The binder covers a patch of a Fic/DOC family protein from Methanomethylovorans where two loops lie alongside stretches of helix. The patch is chemically mixed, with aliphatic and aromatic side chains set among charged ones. The binder is a nanobody of 123 residues, numbered sequentially along its chain, as is the target, with no antibody numbering scheme applied. All structures and binding outcomes here come from a structure prediction model, and none is measured.

Target sequence: MYIVTADNIKDIHDEVIANSGGSPGVLIIGTLEHISFECNRKQRAFVKAAVALHGVVTMHPFFDGNKRTGLAIAYVILRSHGYELQAEEEDIIDFLLQVACYKVDLKGVEEWFRKSTVRA

Starting nanobody: QVQLQESGGGLVQAGGSLRLSCAASGRTFSKFNMGWFRQAPGKEREFVTAIISNGGSTNYADSVKGRFTISRDNAKNTAYLQMNSLKPEDTAVYYCAGKEIEGGESYDPTVYWGQGTQVTVSS

Here is the predicted structure of the unmutated complex.
Amino acid sequence: MYIVTADNIKDIHDEVIANSGGSPGVLIIGTLEHISFECNRKQRAFVKAAVALHGVVTMHPFFDGNKRTGLAIAYVILRSHGYELQAEEEDIIDFLLQVACYKVDLKGVEEWFRKSTVRA
Amino acid sequence: QVQLQESGGGLVQAGGSLRLSCAASGRTFSKFNMGWFRQAPGKEREFVTAIISNGGSTNYADSVKGRFTISRDNAKNTAYLQMNSLKPEDTAVYYCAGKEIEGGESYDPTVYWGQGTQVTVSS
């Protein structure tokens, strides 16, 4: 079982910034701890990944790169449970923007993962 | 678009204090999260501190906790970095950074940077 920690999310963020640019820095450390705690209370892959993505994207724990990091941590969680995200890049970008604009709630993220993943 | 200008840098002896200012112009300052970063010679730019747009939450790198304080005055469109108990290791160019919290149509809004101000801490 993959355990989500604030440090894991920070490490993923560091990698996201290194690979695709932007600025490092945690804006709100307590939010990372909160997201980690809520993720670890969930056992099902799609719920766990949805909590991580929605939390990072909407609560902005980082100064920069929240959308990319939210996607990256969700991908890690899905892969650790035997799932692979399979969606067109434009669909992913549009989805993340919708989440960031508060047009998709937690259940909506979970449902999107059900439609957009396959068993690996 | 926003433009950021740092001031207040200089030479100071170890144990001393400096206050940096970051004046913002252009877009609405109150919609920006603000941060301070620093870059020492031969090192990568590193995060120092950040403050959210309404001033309600701050975060600090471990190396500066208890010594540095970020604040903002949205009426003056200015962010500040109070640096106390300065150490030679704090010597760097300090950069102000701003990122708009409302970038609705932009997938990944840009970070705006100031030109930097030199802080040198002598023994």
């Amino acid at each position: 079982m993959y355990i989500v920690t604030a440090d894991n999310i920070k490490d993923i963020h560091d990698e996201v910034i290194a690979n695709s640019g932007g600025s490092p820095g945690v804006l709100i450390i307590g939010t990372l701890e909160h997201i980690s705690f809520e993720c670890n209370r969930k056992q099902r892959a799609f719920v766990k990944a949805a909590v991580a993505l929605h939390g990072v994207v909407t609560m902005h724990p980082f100064f920069d790169g929240n959308k990319r990091t939210g996607l990256a941590i969700a991908y890690v969680i899905l892969r650790s449970h035997g799932y692979e995200l399979q969606a067109e890049e434009e669909d992913i970008i549009d989805f993340l923007l919708q989440v960031a604009c508060y047009k998709v709630d937690l259940k909506g993220v979970e449902e999107w993962f059900r439609k957009s993943t396959v068993r690996a | 678009q926003v433009q950021l200008q740092e001031s207040g840098g200089g030479l100071v002896q170890a144990g001393g204090s400096l206050r940096l200012s970051c004046a913002a112009s252009g877009r609405t300052f109150s919609k920006f999260n603000m941060g301070w970063f620093r870059q020492a010679p031969g090192k990568e730019r590193e995060f120092v501190t950040a403050i959210i747009s309404n001033g309600g939450s701050t975060n600090y790198a471990d190396s500066v906790k208890g010594r540095f304080t970020i604040s903002r005055d949205n009426a003056k469109n200015t962010a500040y970095l109070q640096m106390n108990s300065l150490k030679p290791e704090d010597t760097a160019v300090y950069y102000c950074a701003g990122k708009e919290i409302e970038g609705g149509e932009s997938y990944d809004p840009t970070v705006y940077w100031g030109q930097g101000t030199q802080v040198t801490v002598s023994s």

Each step mutates the baseline, meaning the best design so far, and is judged against it.

Step 1 puts glutamine in place of Lys99 and glutamate in place of Asp108, both in the binder's CDR3. Lys99 rests against the target's Phe63 and forms a salt bridge with its Asp64, while Asp108 pairs with the target's Arg68 but also lies near the like charge of Asp64. For this pair, the model expects binding to fall, and the baseline stays. The variant cannot be placed reliably, so its contacts are unknown. Glutamine cannot form a salt bridge and glutamate shifts the acid outward, so either mutation could be responsible.

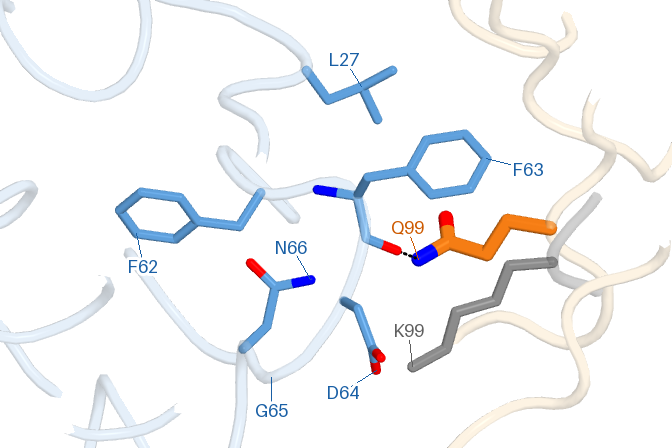
Glutamine (orange) in place of Lys99 (gray), with target residues in blue, including Phe63 and Asp64. Throughout, dashed lines are the polar contacts of just the one model drawn; some don't hold up in repeat predictions, and the text doesn't count them.

Step 2 tries alanine in place of Gly104, a CDR3 residue that only grazes the target's Leu97 and Cys101. Following this mutation, the target is predicted to be bound about as well as by the baseline, which is kept. The new methyl group meets Cys101, and the binder's Tyr107 reaches the target's Arg68. These added contacts are apparently too minor to matter.

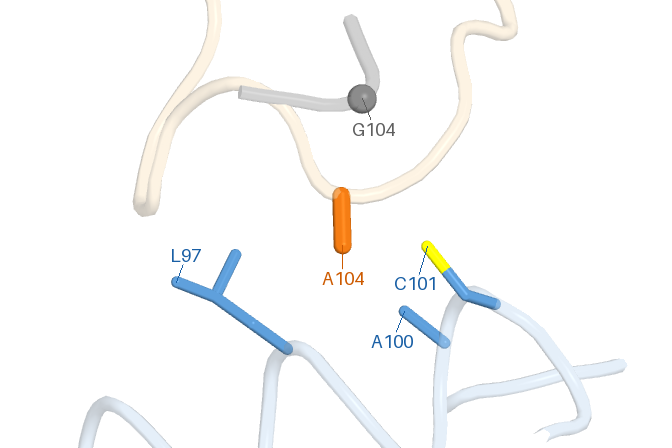
Alanine in place of Gly104, beside the target's Leu97, Ala100 and Cys101.

Step 3 combines alanine in place of Gly35, in CDR1, with phenylalanine in place of Tyr107, in CDR3. Gly35 just brushes the target's Phe63. Tyr107 lies against the target's Lys67, Ile93 and Leu96, and hydrogen bonds to Lys67 through its backbone. This variant is expected to bind more strongly and becomes the baseline. Ala35 now packs against Phe63, as does the binder's Asn33, while its Val111 loses touch with the target's Asp64. Phe107 keeps the old contacts and adds the target's Arg68 and Leu97. A methyl group may fill a gap beside Phe63, and a ring without a hydroxyl may suit the greasy helix surface, but the two effects cannot be separated.

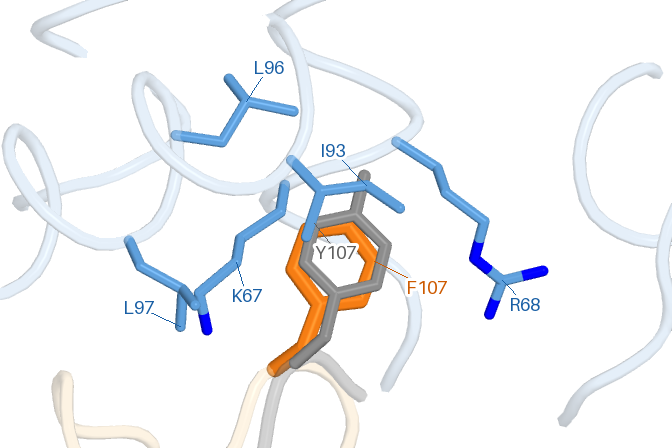
Phenylalanine in place of Tyr107, among the target's Lys67, Arg68, Ile93, Leu96 and Leu97.

Step 4 places threonine at the site of Ile52, which sits in CDR2 against the target's Leu27 and Ile28. With threonine here, predicted binding improves, and the mutation is carried forward. Thr52 touches the same residues, so the contacts do not explain the gain. Perhaps a smaller side chain with the same branching fits this loop more comfortably.

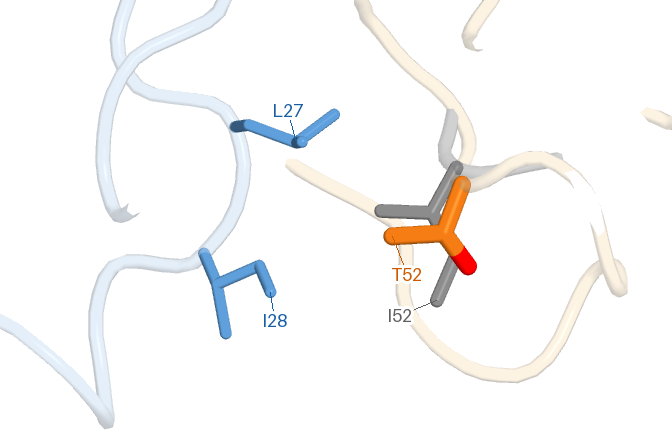
Threonine in place of Ile52, next to the target's Leu27 and Ile28.

Step 5 introduces lysine in place of Asn33, in CDR1, and leucine in place of Ala97, in CDR3. Both original residues touch the target's Phe63, and Asn33 also meets its Leu27. The computed consequence for complex formation is a large loss, so neither mutation is kept. No trustworthy arrangement of the two proteins emerges. Both replacements are bulkier and may crowd Phe63, and lysine also brings a charge to a hydrophobic spot, though the blame cannot be assigned to either alone.

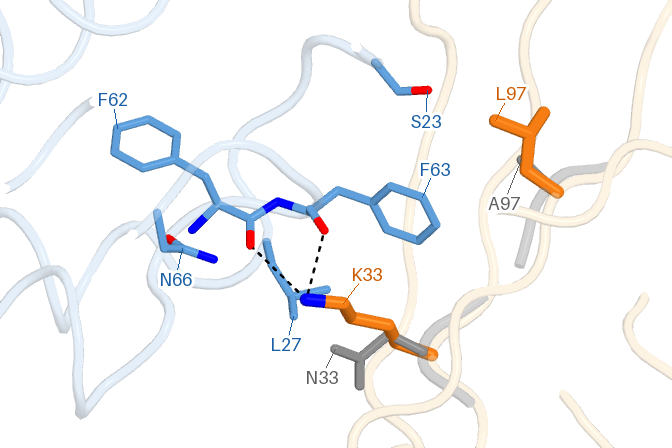
Lysine in place of Asn33 and leucine in place of Ala97, near the target's Leu27, Phe62 and Phe63.

Step 6 shortens neighbors in CDR3, with valine in place of Ile101 and aspartate in place of Glu102. Neither original residue has a consistent contact with the target. The binder bearing both outperforms the baseline in the prediction and takes over from it. Val101 grazes the target's His60, while Asp102 rests on His60 and forms a salt bridge with the target's Lys67. That charge pair is a plausible source of the gain, although valine may help the loop settle.

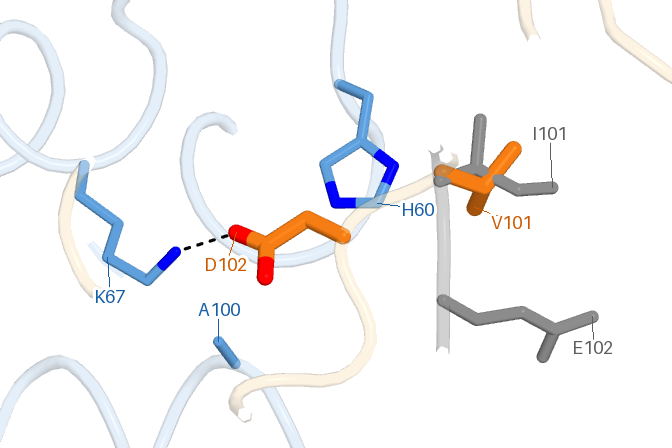
Valine in place of Ile101 and aspartate in place of Glu102, with the old binder overlaid on the new pose near the target's His60, Lys67 and Ala100.

Step 7 tests serine in place of Asn54, a CDR2 residue with no lasting hold on the target. For this mutation, the model expects binding to hold level, and Asn54 stays. Serine makes no steady contact either, so exchanging these small polar residues probably leaves the interface undisturbed.

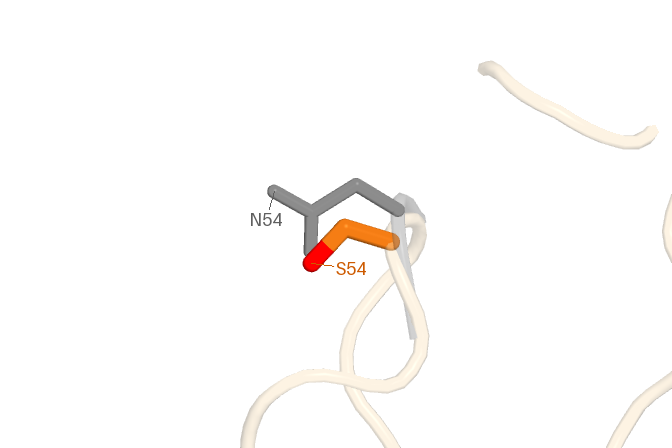
Serine in place of Asn54, with no target residue near enough to draw.

Step 8 puts serine in place of Lys31, which lies in CDR1 without engaging the target. Following this mutation, the target should be bound as well as before, according to the model, and the baseline is unchanged. Ser31 also stays clear of the target, suggesting that the positive charge here contributes little.

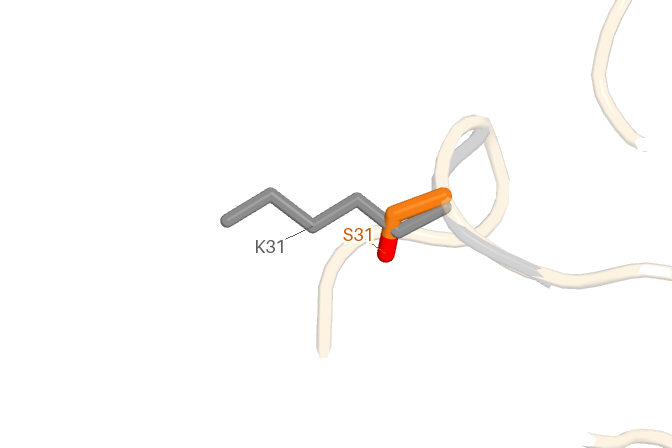
Serine in place of Lys31, with no target residue close enough to show.

Step 9 tries leucine in place of Asn33, the CDR1 residue that contacts the target's Leu27 and Phe63. The leucine variant is predicted to show far weaker binding than the baseline and is set aside. The model finds no dependable pose for it. Hydrophobic neighbors might seem to invite leucine, but this mutation is enough by itself to cause a large loss. Taken with the lysine variant, it suggests that the site needs the compact shape or the amide group of asparagine.

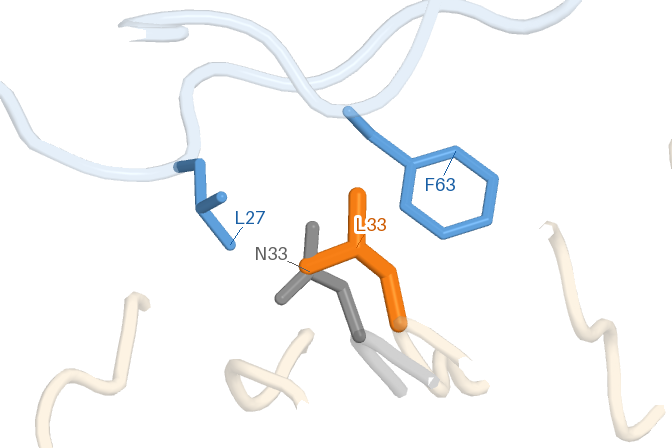
Leucine in place of Asn33, by the target's Leu27 and Phe63.

Step 10 joins serine in place of Lys31 with serine in place of Asn54, at CDR1 and CDR2 positions that make no regular target contact. With both serines, modelled binding holds steady, and the baseline remains. Neither serine engages the target, and combining these individually neutral mutations reveals no hidden benefit.

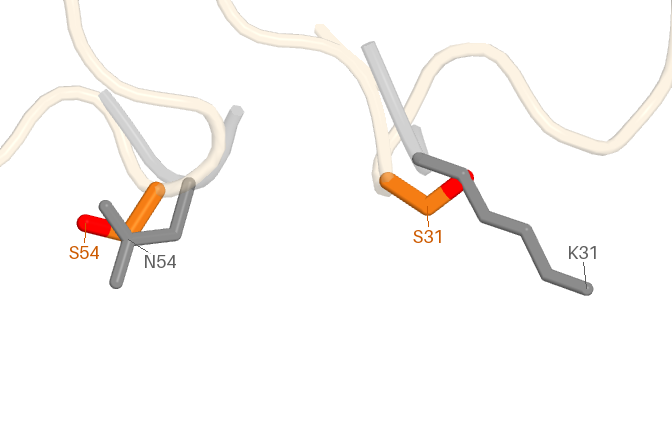
Serine in place of both Lys31 and Asn54, with no target residue within drawing range.

Step 11 brings valine in place of Asp102 and isoleucine in place of Pro109, both in CDR3. Asp102 touches the target's His60 and pairs with its Lys67, while Pro109 skims the target's Asp64 and Lys67. The predicted effect on complex formation is a large loss, and the pair is dropped. Val102 contacts His60 and the target's Ala100 but cannot form the salt bridge, and Ile109 touches as lightly as proline did. The binder's Ser106 and Phe107 lose their backbone hydrogen bonds to Lys67, and its Asp108 no longer sits near Asp64. The loop's grip around Lys67 seems to come undone, though either mutation could contribute.

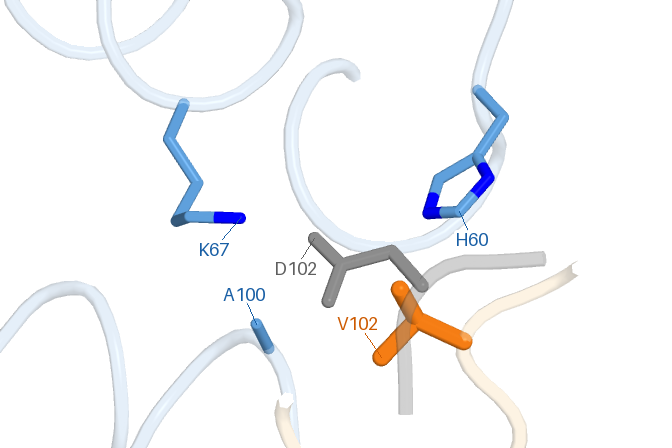
Valine in place of Asp102, near the target's His60, Lys67 and Ala100.

Step 12 pairs serine in place of Lys31, the CDR1 residue clear of the target, with glycine in place of Pro109, which lightly touches the target's Asp64 and Lys67. The binder bearing these mutations performs like the baseline in the model and does not replace it. Neither new residue holds a contact, and the binder's Asp108 is no longer close to Asp64. Proline thus appears dispensable, which hints that the loss in step 11 comes from removing Asp102 or from isoleucine in particular.

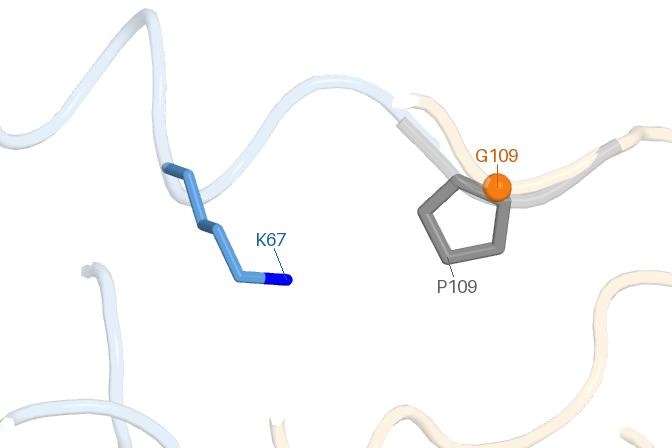
Glycine in place of Pro109, near the target's Lys67.

Step 13 substitutes leucine for Met34, a CDR1 residue in glancing contact with the target's Phe63. For leucine here, the model expects binding to stay the same, so methionine is retained. Leu34 touches Phe63 just as faintly. This position usually points into a nanobody's core, where a similar hydrophobic residue would likely change little at the interface.

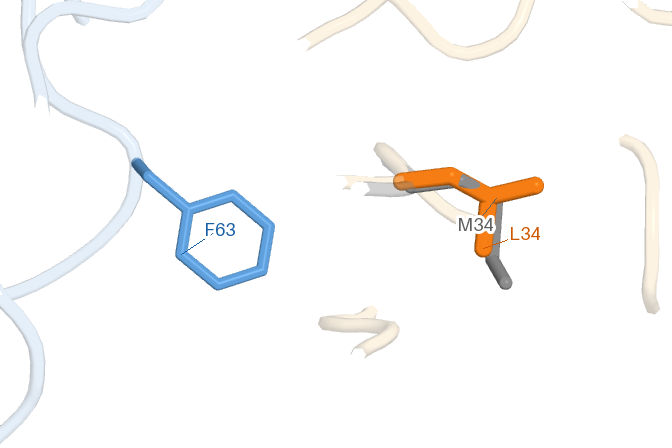
Leucine in place of Met34, with the target's Phe63.

Step 14 uses serine in place of Lys31 together with proline in place of Gly103. Lys31 has no target partner, and Gly103, in CDR3, brushes the target's Cys101. Following these mutations, the target is predicted to be bound about equally well, and the baseline stands. Neither replacement makes a steady contact. The brush with Cys101 seems expendable, and the loop apparently tolerates a stiffer backbone here.

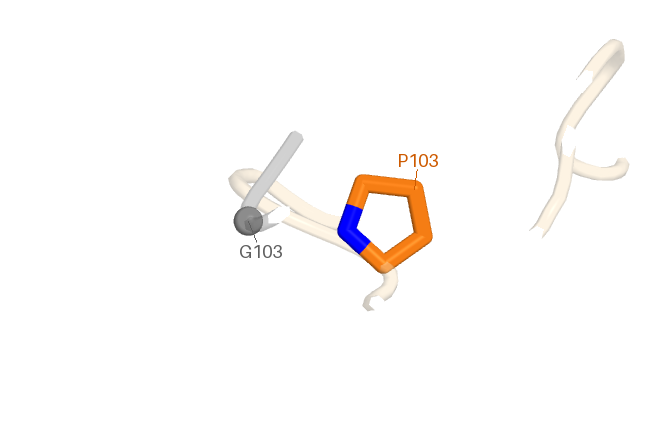
Proline in place of Gly103, with the old binder overlaid on the new pose and no target residue near enough to draw.

Step 15 combines tyrosine in place of Phe32, a CDR1 residue without stable target contacts, and glycine in place of Pro109, at the fringe of the target's Asp64 and Lys67. This variant is expected to bind on par with the baseline and is not adopted. Neither new residue engages the target. The binder's Lys99 stops packing against Asp64 but keeps its salt bridge, and its Asp108 again sits farther from Asp64. These small shifts may be unimportant or may offset each other.

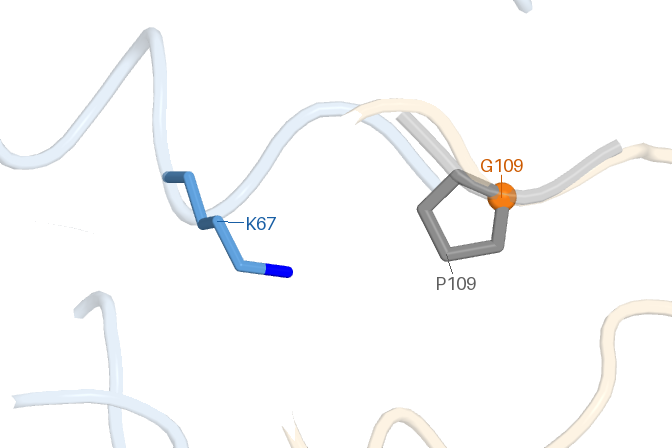
Glycine in place of Pro109, shown with the target's Lys67.

Step 16 puts glutamate in place of Asp102, the CDR3 residue that rests on the target's His60 and pairs with its Lys67. With glutamate, predicted binding weakens, so aspartate stays. Glu102 keeps the salt bridge and gains hydrogen bonds to the target's backbone at Gly65, Asn66 and Lys67, along with further contact to Asn66. However, it leaves His60 and brings its charge close to the target's Asp64. The longer side chain probably overshoots, at a cost that the added hydrogen bonds do not repay. This also supports a real role for aspartate in step 6.

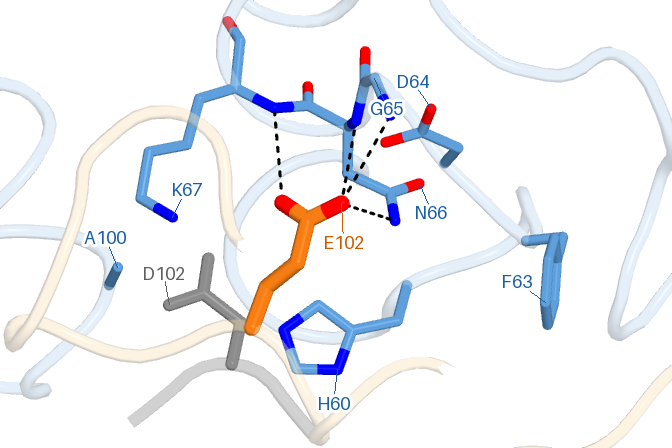
Glutamate in place of Asp102, among the target's His60, Asp64, Gly65, Asn66 and Lys67.

The best design overall is the one from step 6, carrying Ala35, Thr52, Val101, Asp102 and Phe107. It is predicted to bind far better than the starting nanobody, although confidence in its modelled interface is only moderate.

Final nanobody: QVQLQESGGGLVQAGGSLRLSCAASGRTFSKFNMAWFRQAPGKEREFVTAITSNGGSTNYADSVKGRFTISRDNAKNTAYLQMNSLKPEDTAVYYCAGKEVDGGESFDPTVYWGQGTQVTVSS

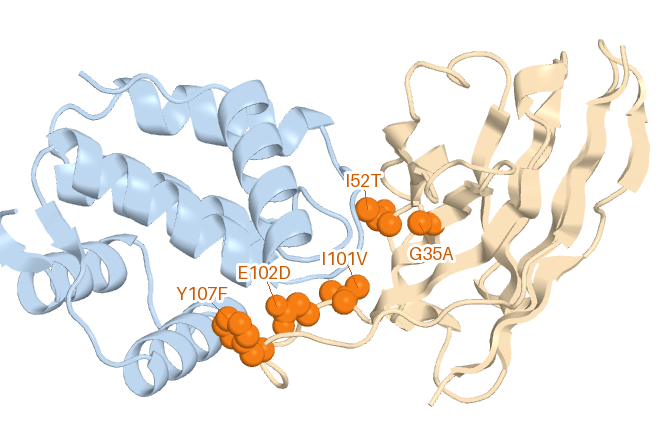
The whole final complex, with the target in pale blue, the binder in pale orange and side chains that differ from the start as orange spheres.

The predictions favor a binder that encloses the target's Phe63 closely, using small residues at Asn33, Ala35 and Ala97, supported by Phe37, Lys99 and Val111. Along the target's loop from Pro24 to Ile28, they favor threonine over isoleucine at binder position 52, in a design where the binder's Phe37, Phe47, Ala50 and Ser57 supply packing and its Asn59 hydrogen bonds to the backbone of the target's Val26. On the helical side, the favored binder lays Phe107 against the target's Ile93 and Leu96.

The predictions also favor matched charges: the binder's Lys99 with Asp64, its Asp108 with Arg68, and above all a short acid at position 102 with Lys67, which the backbone of the binder's Ser106 and Phe107 also holds. They argue against leucine at position 33 and glutamate at 102 and, less certainly because the mutations come in pairs, against added bulk elsewhere around Phe63 or removal of a salt bridge. Binder positions 31, 32, 34, 54, 103 and 104, and glycine at 109, offer room for variation but no predicted gain from the substitutions tried.